Engineer: How does an antibody grip a surface where charged side chains and greasy patches lie side by side, across both helices and strands? The target is a bacterial NIPSNAP domain-containing protein.

Target sequence: MIFEMRIYTIKIGQLNNYINHFETIGMPIISKYATLVGYWHTEIGELNQVIHIWSYHDLNERSQKRIELYKDSEWLTEFIPEAMNMLEKQESKILSAANFSPIK

Starting Fv, numbered sequentially along each chain: VH: QITLKESGPTLVKPTQTLTLTCSFSGFALNTDLVSVGWIRQPPGKALEWLALINYKDEKSHTTSLKTRLTISKDTSKNQVVLTMTNMDPVDTATYYCARLAILGLGDHLAVDIWGQGTTVTVSS VL: ELVLTQPPSVSAAPGQKVTISCSGSSSNFLLYDISWYQQLPGTAPKLLIYDQLPANSGIPDRFSGSKSGTSATLGITGLQTGDEADYYCGTSSSSLDTFVFGGGTELTVL

A model of the two together, with the target as the first chain:
């Protein structure tokens, strides 16, 4: 099991719009292809960020599921255009769980 | 509707400094998702990335030419400038200005828009 | 530092399928968004494939990308004489750091 943490920096004033757009449009689509572990936004520190973690069996599954997601016409036409207009920066980290982690 | 146009000299003598200007339109350099850069191609040879610059003035240069390259921008004019010192005949190439972007929710740049290129000959 | 290696040339007849490989030097190759570029003779390159998917709706379905292990592959089916070009793979080392191209592959349609 591997995990991917994605960190998106949202344009000033757009954070609530991004979260609403993901909740109403993005999540119903992406949930067909990926498993959400958690979805957060920053309260203190570097503001205007969403931080979200996904799980995959391995990197091959991740690669295959991203292909399937980006062939979904609703993802490309209903989610991506507005989402990309609200983003300033995208970061990603691939993680392995420590043996003591409750999620592994 | 997105365009990038290279301008500058087409003939340079050995040891001179090359200055190329990229004028772009149809997009703004205002997020980390988009950068502007330079790529060259010697006649009959492979593409070689040279440098890029983003809206925060963060810069990257190919390691082999780092001491010879300077990249800068003028955001008010939508221009990016490449300067390359101590030109040599081996630097004869077509020079492309390009937009590099992260597409979709990916993590790595692709060169999504290319200029026409300008051919620079370095000879006596 | 990622190095991308391509065969120097490939050839096939019209109507056939051809594949072009792009081998990476990193065991983490699957994390890279590999892009493919077509350069027709005398023209600037254009982006065909971004991370195994067509870059835009104007890219014909006969162009495809795949990635497995430490290698990416550009596939072209129904080969046409107009597909005769140089093909490059490329990626960045991370967002906003450096960019690298493969050495390019000359496709000849015989």
């Amino acid at each position: 099991m591997i995990f991917e943490m994605r960190i998106y920096t949202i344009k000033i004033g757009q954070l609530n719009n991004y979260i609403n757009h993901f909740e109403t449009i993005g999540m119903p689509i992406i949930s067909k292809y990926a498993t959400l572990v958690g979805y957060w936004h920053t309260e203190i520190g570097e503001l205007n960020q969403v931080i979200h973690i996904w799980s995959y069996h391995d990197l091959n599954e991740r690669s295959q599921k991203r292909i399937e997601l980006y062939k979904d016409s609703e993802w490309l036409t209903e989610f991506i255009p507005e989402a990309m207009n609200m983003l300033e920066k995208q970061e990603s980290k691939i993680l392995s769980a420590a043996n003591f982690s409750p999620i592994k | 509707q997105i365009t990038l146009k290279e301008s500058g000299p087409t003939l340079v003598k050995p040891t001179q400094t090359l200055t190329l200007t990229c004028s772009f339109s149809g997009f703004a350099l205002n997020t980390d998702l988009v950068s502007v850069g330079w790529i060259r191609q010697p006649p009959g040879k492979a593409l070689e990335w040279l440098a890029l610059i983003n809206y925060k003035d963060e810069k990257s240069h190919t390691t082999s030419l780092k001491t010879r390259l300077t990249i800068s921008k003028d955001t008010s004019k939508n221009q990016v400038v490449l300067t390359m010192t101590n030109m040599d005949p081996v630097d004869t190439a077509t020079y492309y200005c390009a937009r590099l972007a992260i597409l979709g929710l990916g993590d790595h740049l692709a060169v999504d828009i290319w200029g026409q290129g300008t051919t620079v000959t370095v000879s006596s | 530092e990622l190095v991308l290696t391509q065969p120097p040339s490939v050839s096939a007849a019209p109507g056939q399928k051809v594949t072009i490989s792009c081998s990476g030097s990193s065991s983490n190759f699957l994390l890279y968004d590999i892009s493919w570029y077509q350069q027709l003779p005398g023209t600037a390159p254009k982006l065909l494939i971004y991370d195994q998917l067509p870059a835009n709706s104007g890219i014909p379905d006969r162009f495809s990308g795949s990635k497995s292990g430490t290698s990416a592959t550009l596939g072209i089916t129904g080969l046409q004489t107009g597909d005769e070009a140089d093909y490059y793979c490329g990626t960045s080392s991370s967002s906003l750091d450096t960019f690298v191209f493969g050495g390019g592959t000359e496709l000849t349609v015989l």

Analyst: It has to pair up polar groups while shielding nonpolar ones from water. Every structure and binding outcome here is computed, and none is measured.

Engineer: What does heavy-chain Asp107→Thr, in CDR-H3, do?

Analyst: Computed binding goes down. The aspartate forms salt bridges with target Arg6 and Arg62, despite lying near target Glu4. The threonine variant has no reliable predicted placement, but the lost charge is a likely cause. The starting sequence remains the working design.

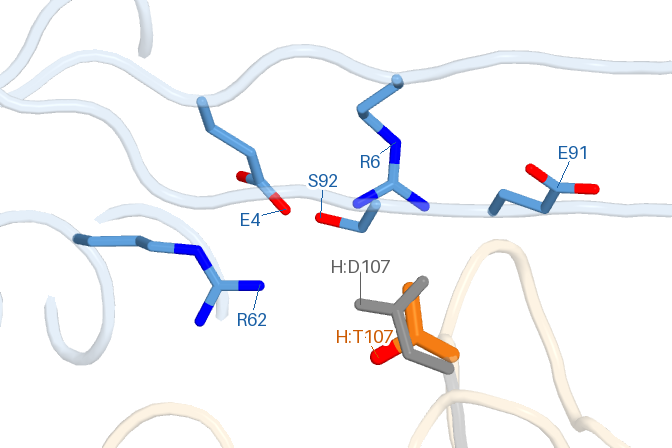
Heavy-chain Asp107→Thr near target Glu4, Arg6 and Arg62, with the old side chain gray, the new one orange and target residues blue. These views use one predicted model apiece and draw its polar contacts as dashes; the description keeps to bonds found in a majority of the models.

Engineer: And heavy-chain Thr31→Arg in CDR-H1, with Gly106→Leu in CDR-H3?

Analyst: The pair scores below the working design. Heavy-chain Thr31 rests against target Glu88, and the glycine's backbone hydrogen-bonds to target Gln90. The variant's complex is too uncertain to read, and neither mutation can be blamed individually.

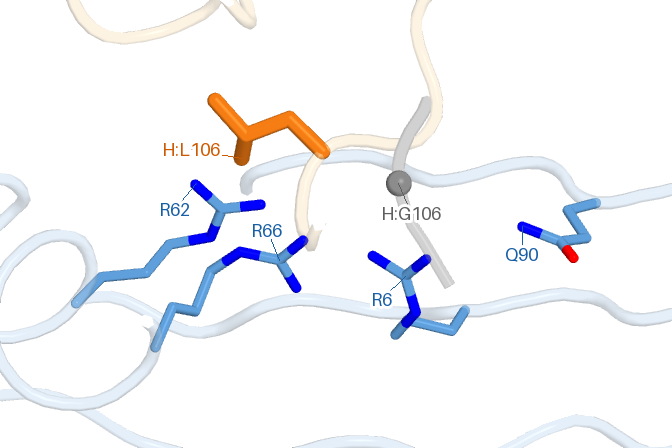
Heavy-chain Gly106→Leu, laid onto the earlier design's pose, near target Arg6, Arg62, Arg66 and Gln90.

Engineer: What about a larger side chain in CDR-H1, heavy-chain Leu33→Trp?

Analyst: Predicted affinity is lower. The leucine lies against target Leu87, Lys89 and Gln90, along a strand. An indole ring may be too bulky there, though no dependable structure shows it.

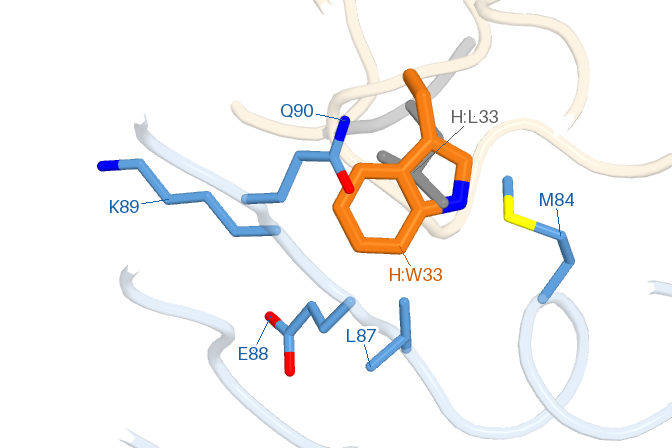
Heavy-chain Leu33→Trp beside target Leu87, Lys89 and Gln90.

Engineer: And a polar one, heavy-chain Leu33→Asn?

Analyst: That is predicted to be severely damaging, and the binding geometry is again unresolved. Asparagine is close to leucine in size, so the contact with that strand probably depends on nonpolar character as well as fit. Leucine stays.

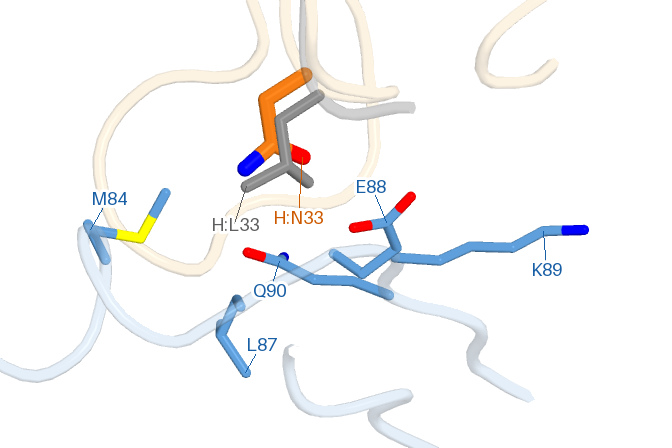
Heavy-chain Leu33→Asn beside target Met84, Leu87, Lys89 and Gln90.

Engineer: How does heavy-chain Lys56→Arg, in CDR-H2, fare alongside heavy-chain Gly106→Leu?

Analyst: It scores far below the working design. The lysine only grazes target Glu88, while the glycine has its backbone bond to target Gln90. With no trustworthy model of the new complex, the contacts don't explain so large a drop.

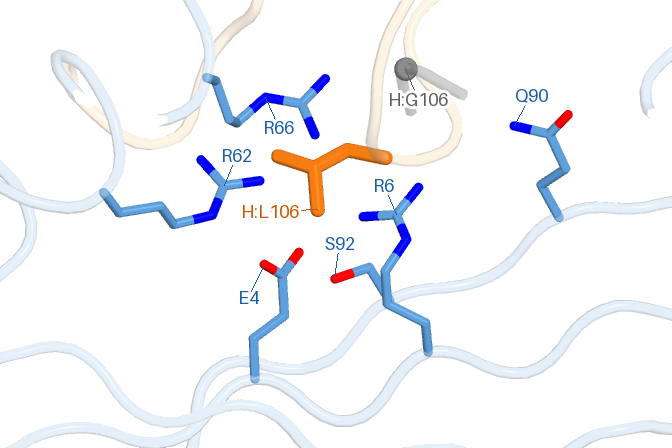
Heavy-chain Gly106→Leu, overlaid on the earlier design's pose, among target Glu4, Arg6, Arg62 and Gln90.

Engineer: What happens with light-chain Leu30→Ser, in CDR-L1?

Analyst: Computed binding goes down sharply. The leucine covers target Leu59 and Asn60 on a helix, and small, polar serine presumably cannot, although the variant's placement is uncertain. The working design is still the starting one.

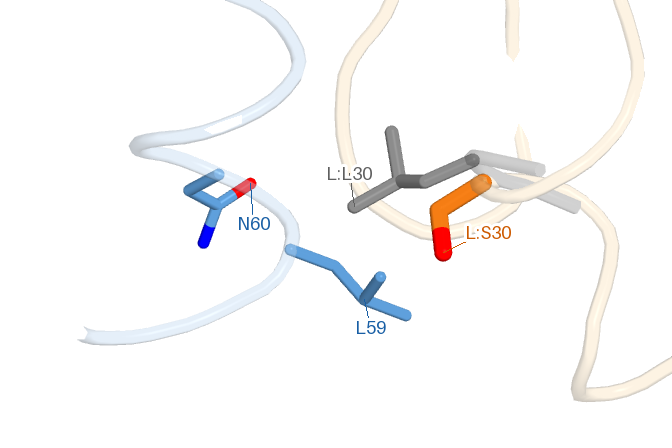
Light-chain Leu30→Ser, laid onto the earlier design's pose, by target Leu59 and Asn60.

Engineer: Suppose CDR-H3 takes heavy-chain Ile102→Lys and Gly104→Leu together.

Analyst: That is predicted to be advantageous, and both mutations join the working design. The old residues hardly reach the target. Now the lysine leans on target Gln90, while the leucine meets target Tyr70 with its side chain and a backbone hydrogen bond.

Nearby, heavy-chain Leu105 trades its backbone bond with target Tyr70 for one with Gln90 and loses contact with target Tyr8. Heavy-chain Asp107 gains a hydrogen bond to target Gln90, and light-chain Asp33 a salt bridge to target Arg66. The loop seems to seat more snugly, but the credit belongs to the pair.

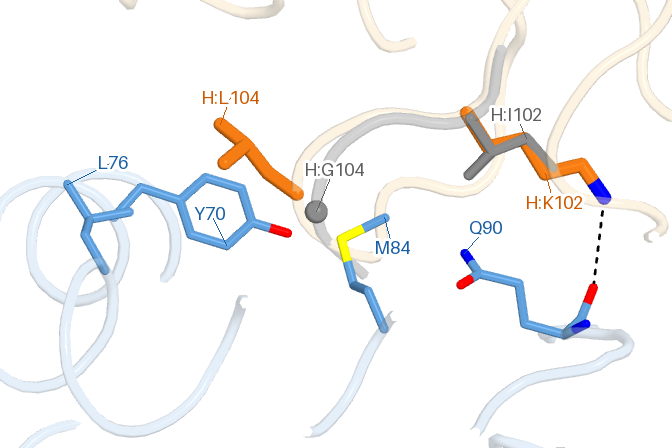
Heavy-chain Ile102→Lys and Gly104→Leu with target Tyr70, Met84 and Gln90.

Engineer: On that background, what of heavy-chain Gly106→Leu with light-chain Leu30→Ile?

Analyst: They are predicted to be tolerated, scoring about the same, and neither is kept. The new leucine retains the backbone bond to target Gln90 and adds contact with target Tyr70. The isoleucine stays on target Leu59 while exchanging Asn60 for Ser63, and light-chain Leu53 leaves target Lys71. So glycine is not indispensable at heavy-chain 106, at least in this setting.

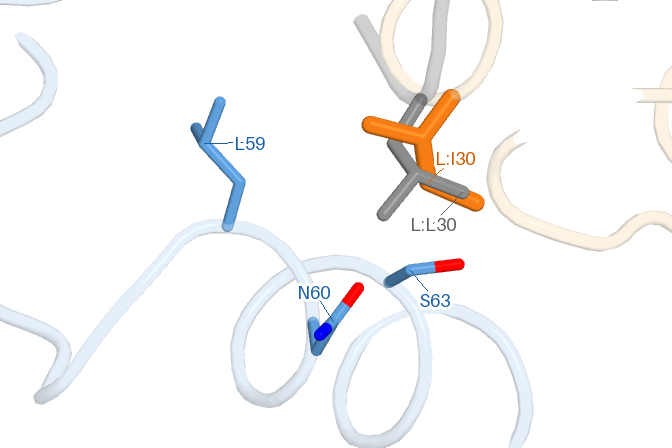
Light-chain Leu30→Ile near target Leu59, Asn60 and Ser63.

Engineer: How about light-chain Leu31→Ala and Asp33→Glu, both in CDR-L1?

Analyst: Predicted affinity is higher, and both carry forward. Alanine gives up leucine's packing against target Leu59 and Ile94, merely brushing Leu59 and Arg62. Glutamate keeps the salt bridge to target Arg66, while light-chain Asp51 loses its own bridge to that arginine. These contacts don't explain the gain. Longer reach or reduced crowding might, but this trial cannot separate them.

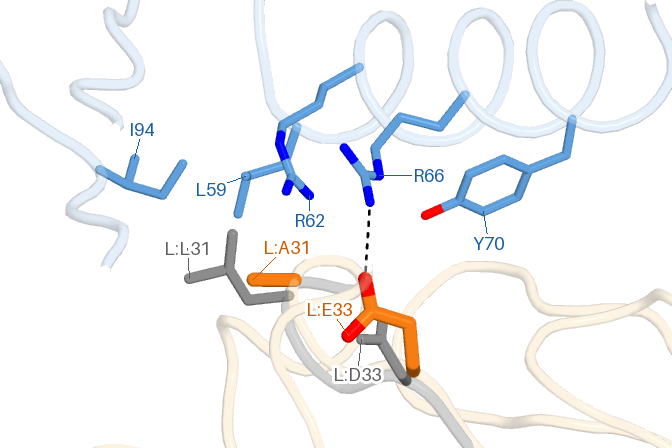
Light-chain Leu31→Ala and Asp33→Glu with target Leu59, Arg62, Arg66 and Ile94.

Engineer: And light-chain Leu53→Thr, in CDR-L2?

Analyst: Computed binding goes up, so threonine enters the working design. Leucine lies against target Tyr70 and Lys71, whereas threonine only skims Tyr70. Less contact is no explanation in itself, though a smaller, more polar residue may suit this spot.

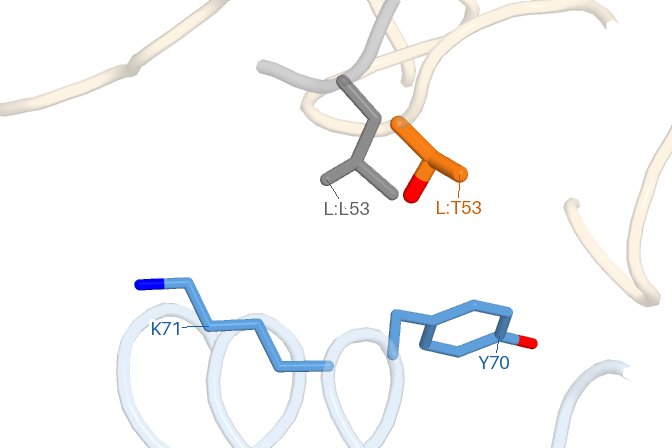
Light-chain Leu53→Thr beside target Tyr70 and Lys71.

Engineer: What comes of heavy-chain Leu104→Trp with light-chain Leu30→Gln?

Analyst: Predicted affinity is much lower. Tryptophan touches target Tyr70 and Leu76 but lacks the backbone bond to Tyr70. Glutamine hydrogen-bonds to target Ser63, replacing packing against Leu59, Asn60 and Ser63. Heavy-chain Lys102 also loses a hydrogen bond that it makes, in the working design, to the backbone of target Gln90.

New contacts from heavy-chain Leu33 to target Met84 and from light-chain Asp51 to target Tyr70 apparently don't compensate. Either mutation could be responsible.

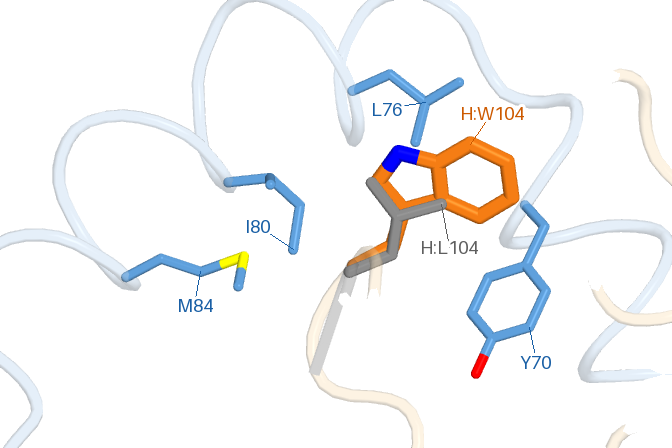
Heavy-chain Leu104→Trp among target Tyr70, Leu76, Ile80 and Met84.

Engineer: And heavy-chain Leu105→Val plus Asp107→Leu?

Analyst: The combination is predicted to be very damaging. Heavy-chain Leu105 nestles among target Tyr8, Phe79, Ile80 and Met84, its backbone bonded to target Arg6 and Gln90. Valine picks up target Leu87 but loses Phe79 and the Gln90 bond.

Leucine at heavy-chain 107 lies along target Gln90, Glu91 and Ser92, forfeiting the salt bridge to Arg6 and hydrogen bonds to Gln90 and Ser92. The heavy-chain Lys102 bond disappears too, as does light-chain Leu30's contact with target Ser63. Nonpolar contact seems a poor substitute for this polar network.

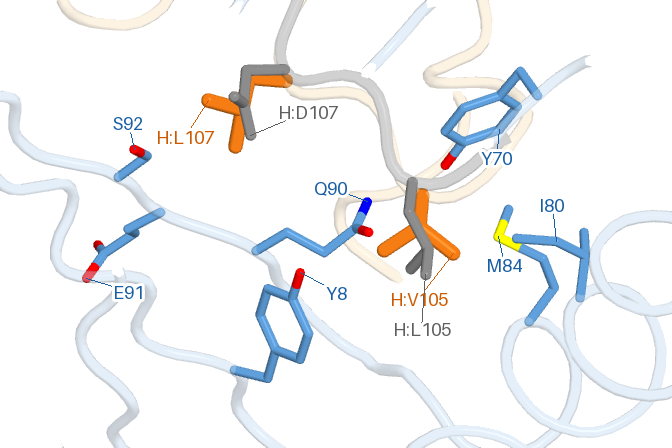
Heavy-chain Leu105→Val and Asp107→Leu with target Tyr8, Ile80, Met84, Gln90 and Ser92.

Engineer: What about two rings, heavy-chain Leu104→Phe and Leu105→His?

Analyst: They score below the working design. Phenylalanine preserves both interactions with target Tyr70. Histidine keeps the backbone bonds, adds a hydrogen bond to target Gln90 and swaps target Phe79 for Leu87. Burying a polar ring in a greasy pocket may cost more than that bond repays, although the phenylalanine could also contribute.

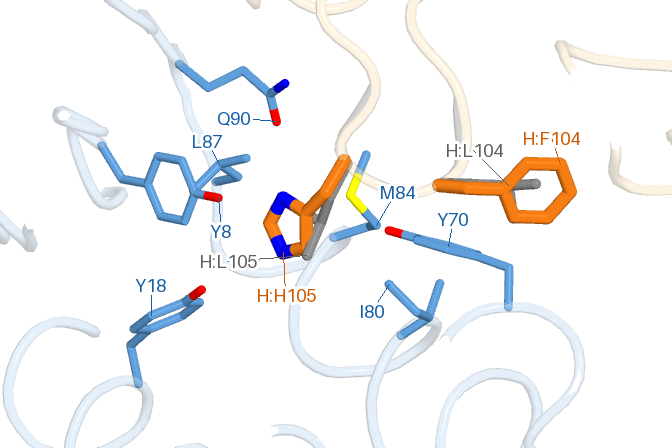
Heavy-chain Leu104→Phe and Leu105→His among target Tyr8, Tyr70, Ile80, Met84 and Gln90.

Engineer: How do heavy-chain Lys102→Asp and light-chain Leu30→Tyr fare?

Analyst: Computed binding goes down steeply, and no convincing complex emerges. Aspartate cannot donate lysine's hydrogen bond to the backbone of target Gln90, and tyrosine may crowd the helix around target Leu59, where leucine fits. Both explanations are conjecture.

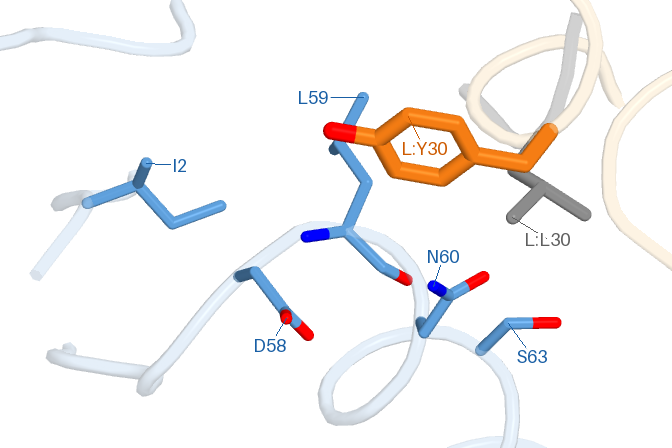
Light-chain Leu30→Tyr, overlaid on the earlier design's pose, near target Leu59, Asn60 and Ser63.

Engineer: And heavy-chain Lys102→Ala with the light-chain reversion Ala31→Leu?

Analyst: That scores far below the working design. The leucine regains target Leu59, but light-chain Leu30 loses it. Alanine drops the lysine's bond to target Gln90, and heavy-chain Leu105 and Asp107 lose their bonds to it as well. The lysine may help organize that network, though its effect isn't isolated.

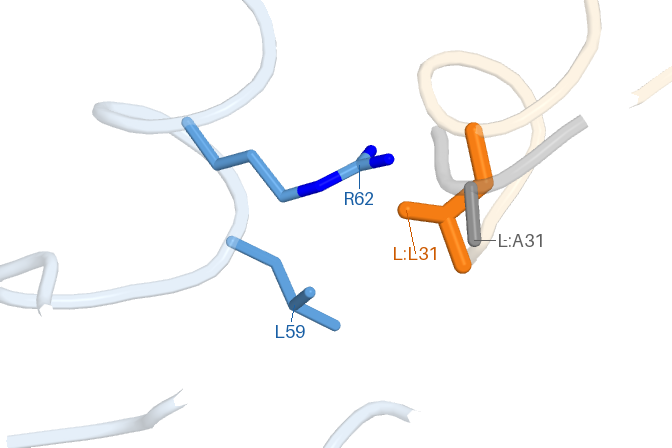
Light-chain Ala31→Leu beside target Leu59 and Arg62.

Engineer: What does heavy-chain Leu104→Met do alone?

Analyst: Predicted affinity is essentially unchanged, and leucine stays. Methionine makes the same backbone bond and side-chain contact with target Tyr70, suggesting that another medium-sized nonpolar residue can serve.

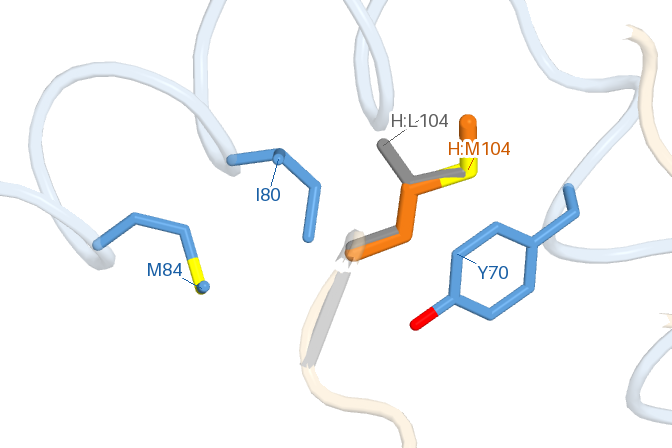
Heavy-chain Leu104→Met near target Tyr70, Ile80 and Met84.

Engineer: Which design comes out best overall?

Analyst: The one carrying heavy-chain Ile102→Lys and Gly104→Leu with light-chain Leu31→Ala, Asp33→Glu and Leu53→Thr. Its computed binding is far above that of the start, and its interface is confidently predicted.

Final sequence: VH: QITLKESGPTLVKPTQTLTLTCSFSGFALNTDLVSVGWIRQPPGKALEWLALINYKDEKSHTTSLKTRLTISKDTSKNQVVLTMTNMDPVDTATYYCARLAKLLLGDHLAVDIWGQGTTVTVSS VL: ELVLTQPPSVSAAPGQKVTISCSGSSSNFLAYEISWYQQLPGTAPKLLIYDQTPANSGIPDRFSGSKSGTSATLGITGLQTGDEADYYCGTSSSSLDTFVFGGGTELTVL

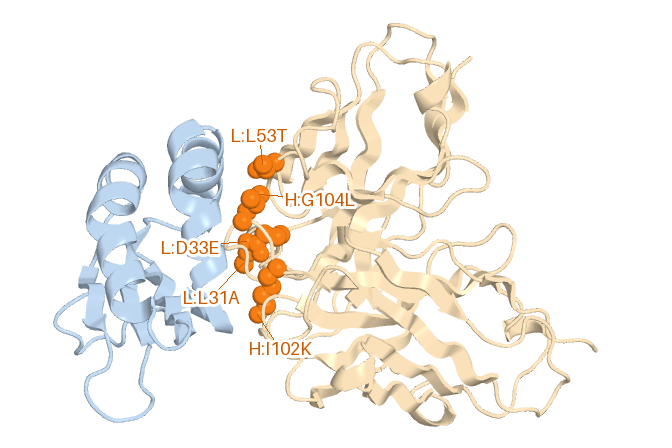
The whole final complex, with the target pale blue, the binder pale orange and side chains that differ from the start as orange spheres.

Engineer: So what does this target want from a binder?

Analyst: The predictions favor a CDR-H3 that combines polar and nonpolar contacts. In the heavy chain, that means Lys102 bonding to the backbone of target Gln90, leucine or methionine at 104 against target Tyr70, Leu105 in the hydrophobic pocket, and Asp107 facing target Arg6. Heavy-chain Leu33 rests on the target strand, while heavy-chain Asp32 and Tyr55, never varied, hydrogen-bond to target Glu88.

In the light chain, they favor leucine or isoleucine at 30 against target Leu59, glutamate at 33 facing target Arg66, and small residues at 31 and 53, with the preferences at 31 and 33 resting on paired mutations.

They disfavor removing the charge at heavy-chain 107, tryptophan or asparagine at heavy-chain 33, and serine at light-chain 30. More tentatively, since those trials change two residues at once, they also disfavor replacing heavy-chain Lys102 or Leu105, or putting aromatic rings at heavy-chain 104 or light-chain 30.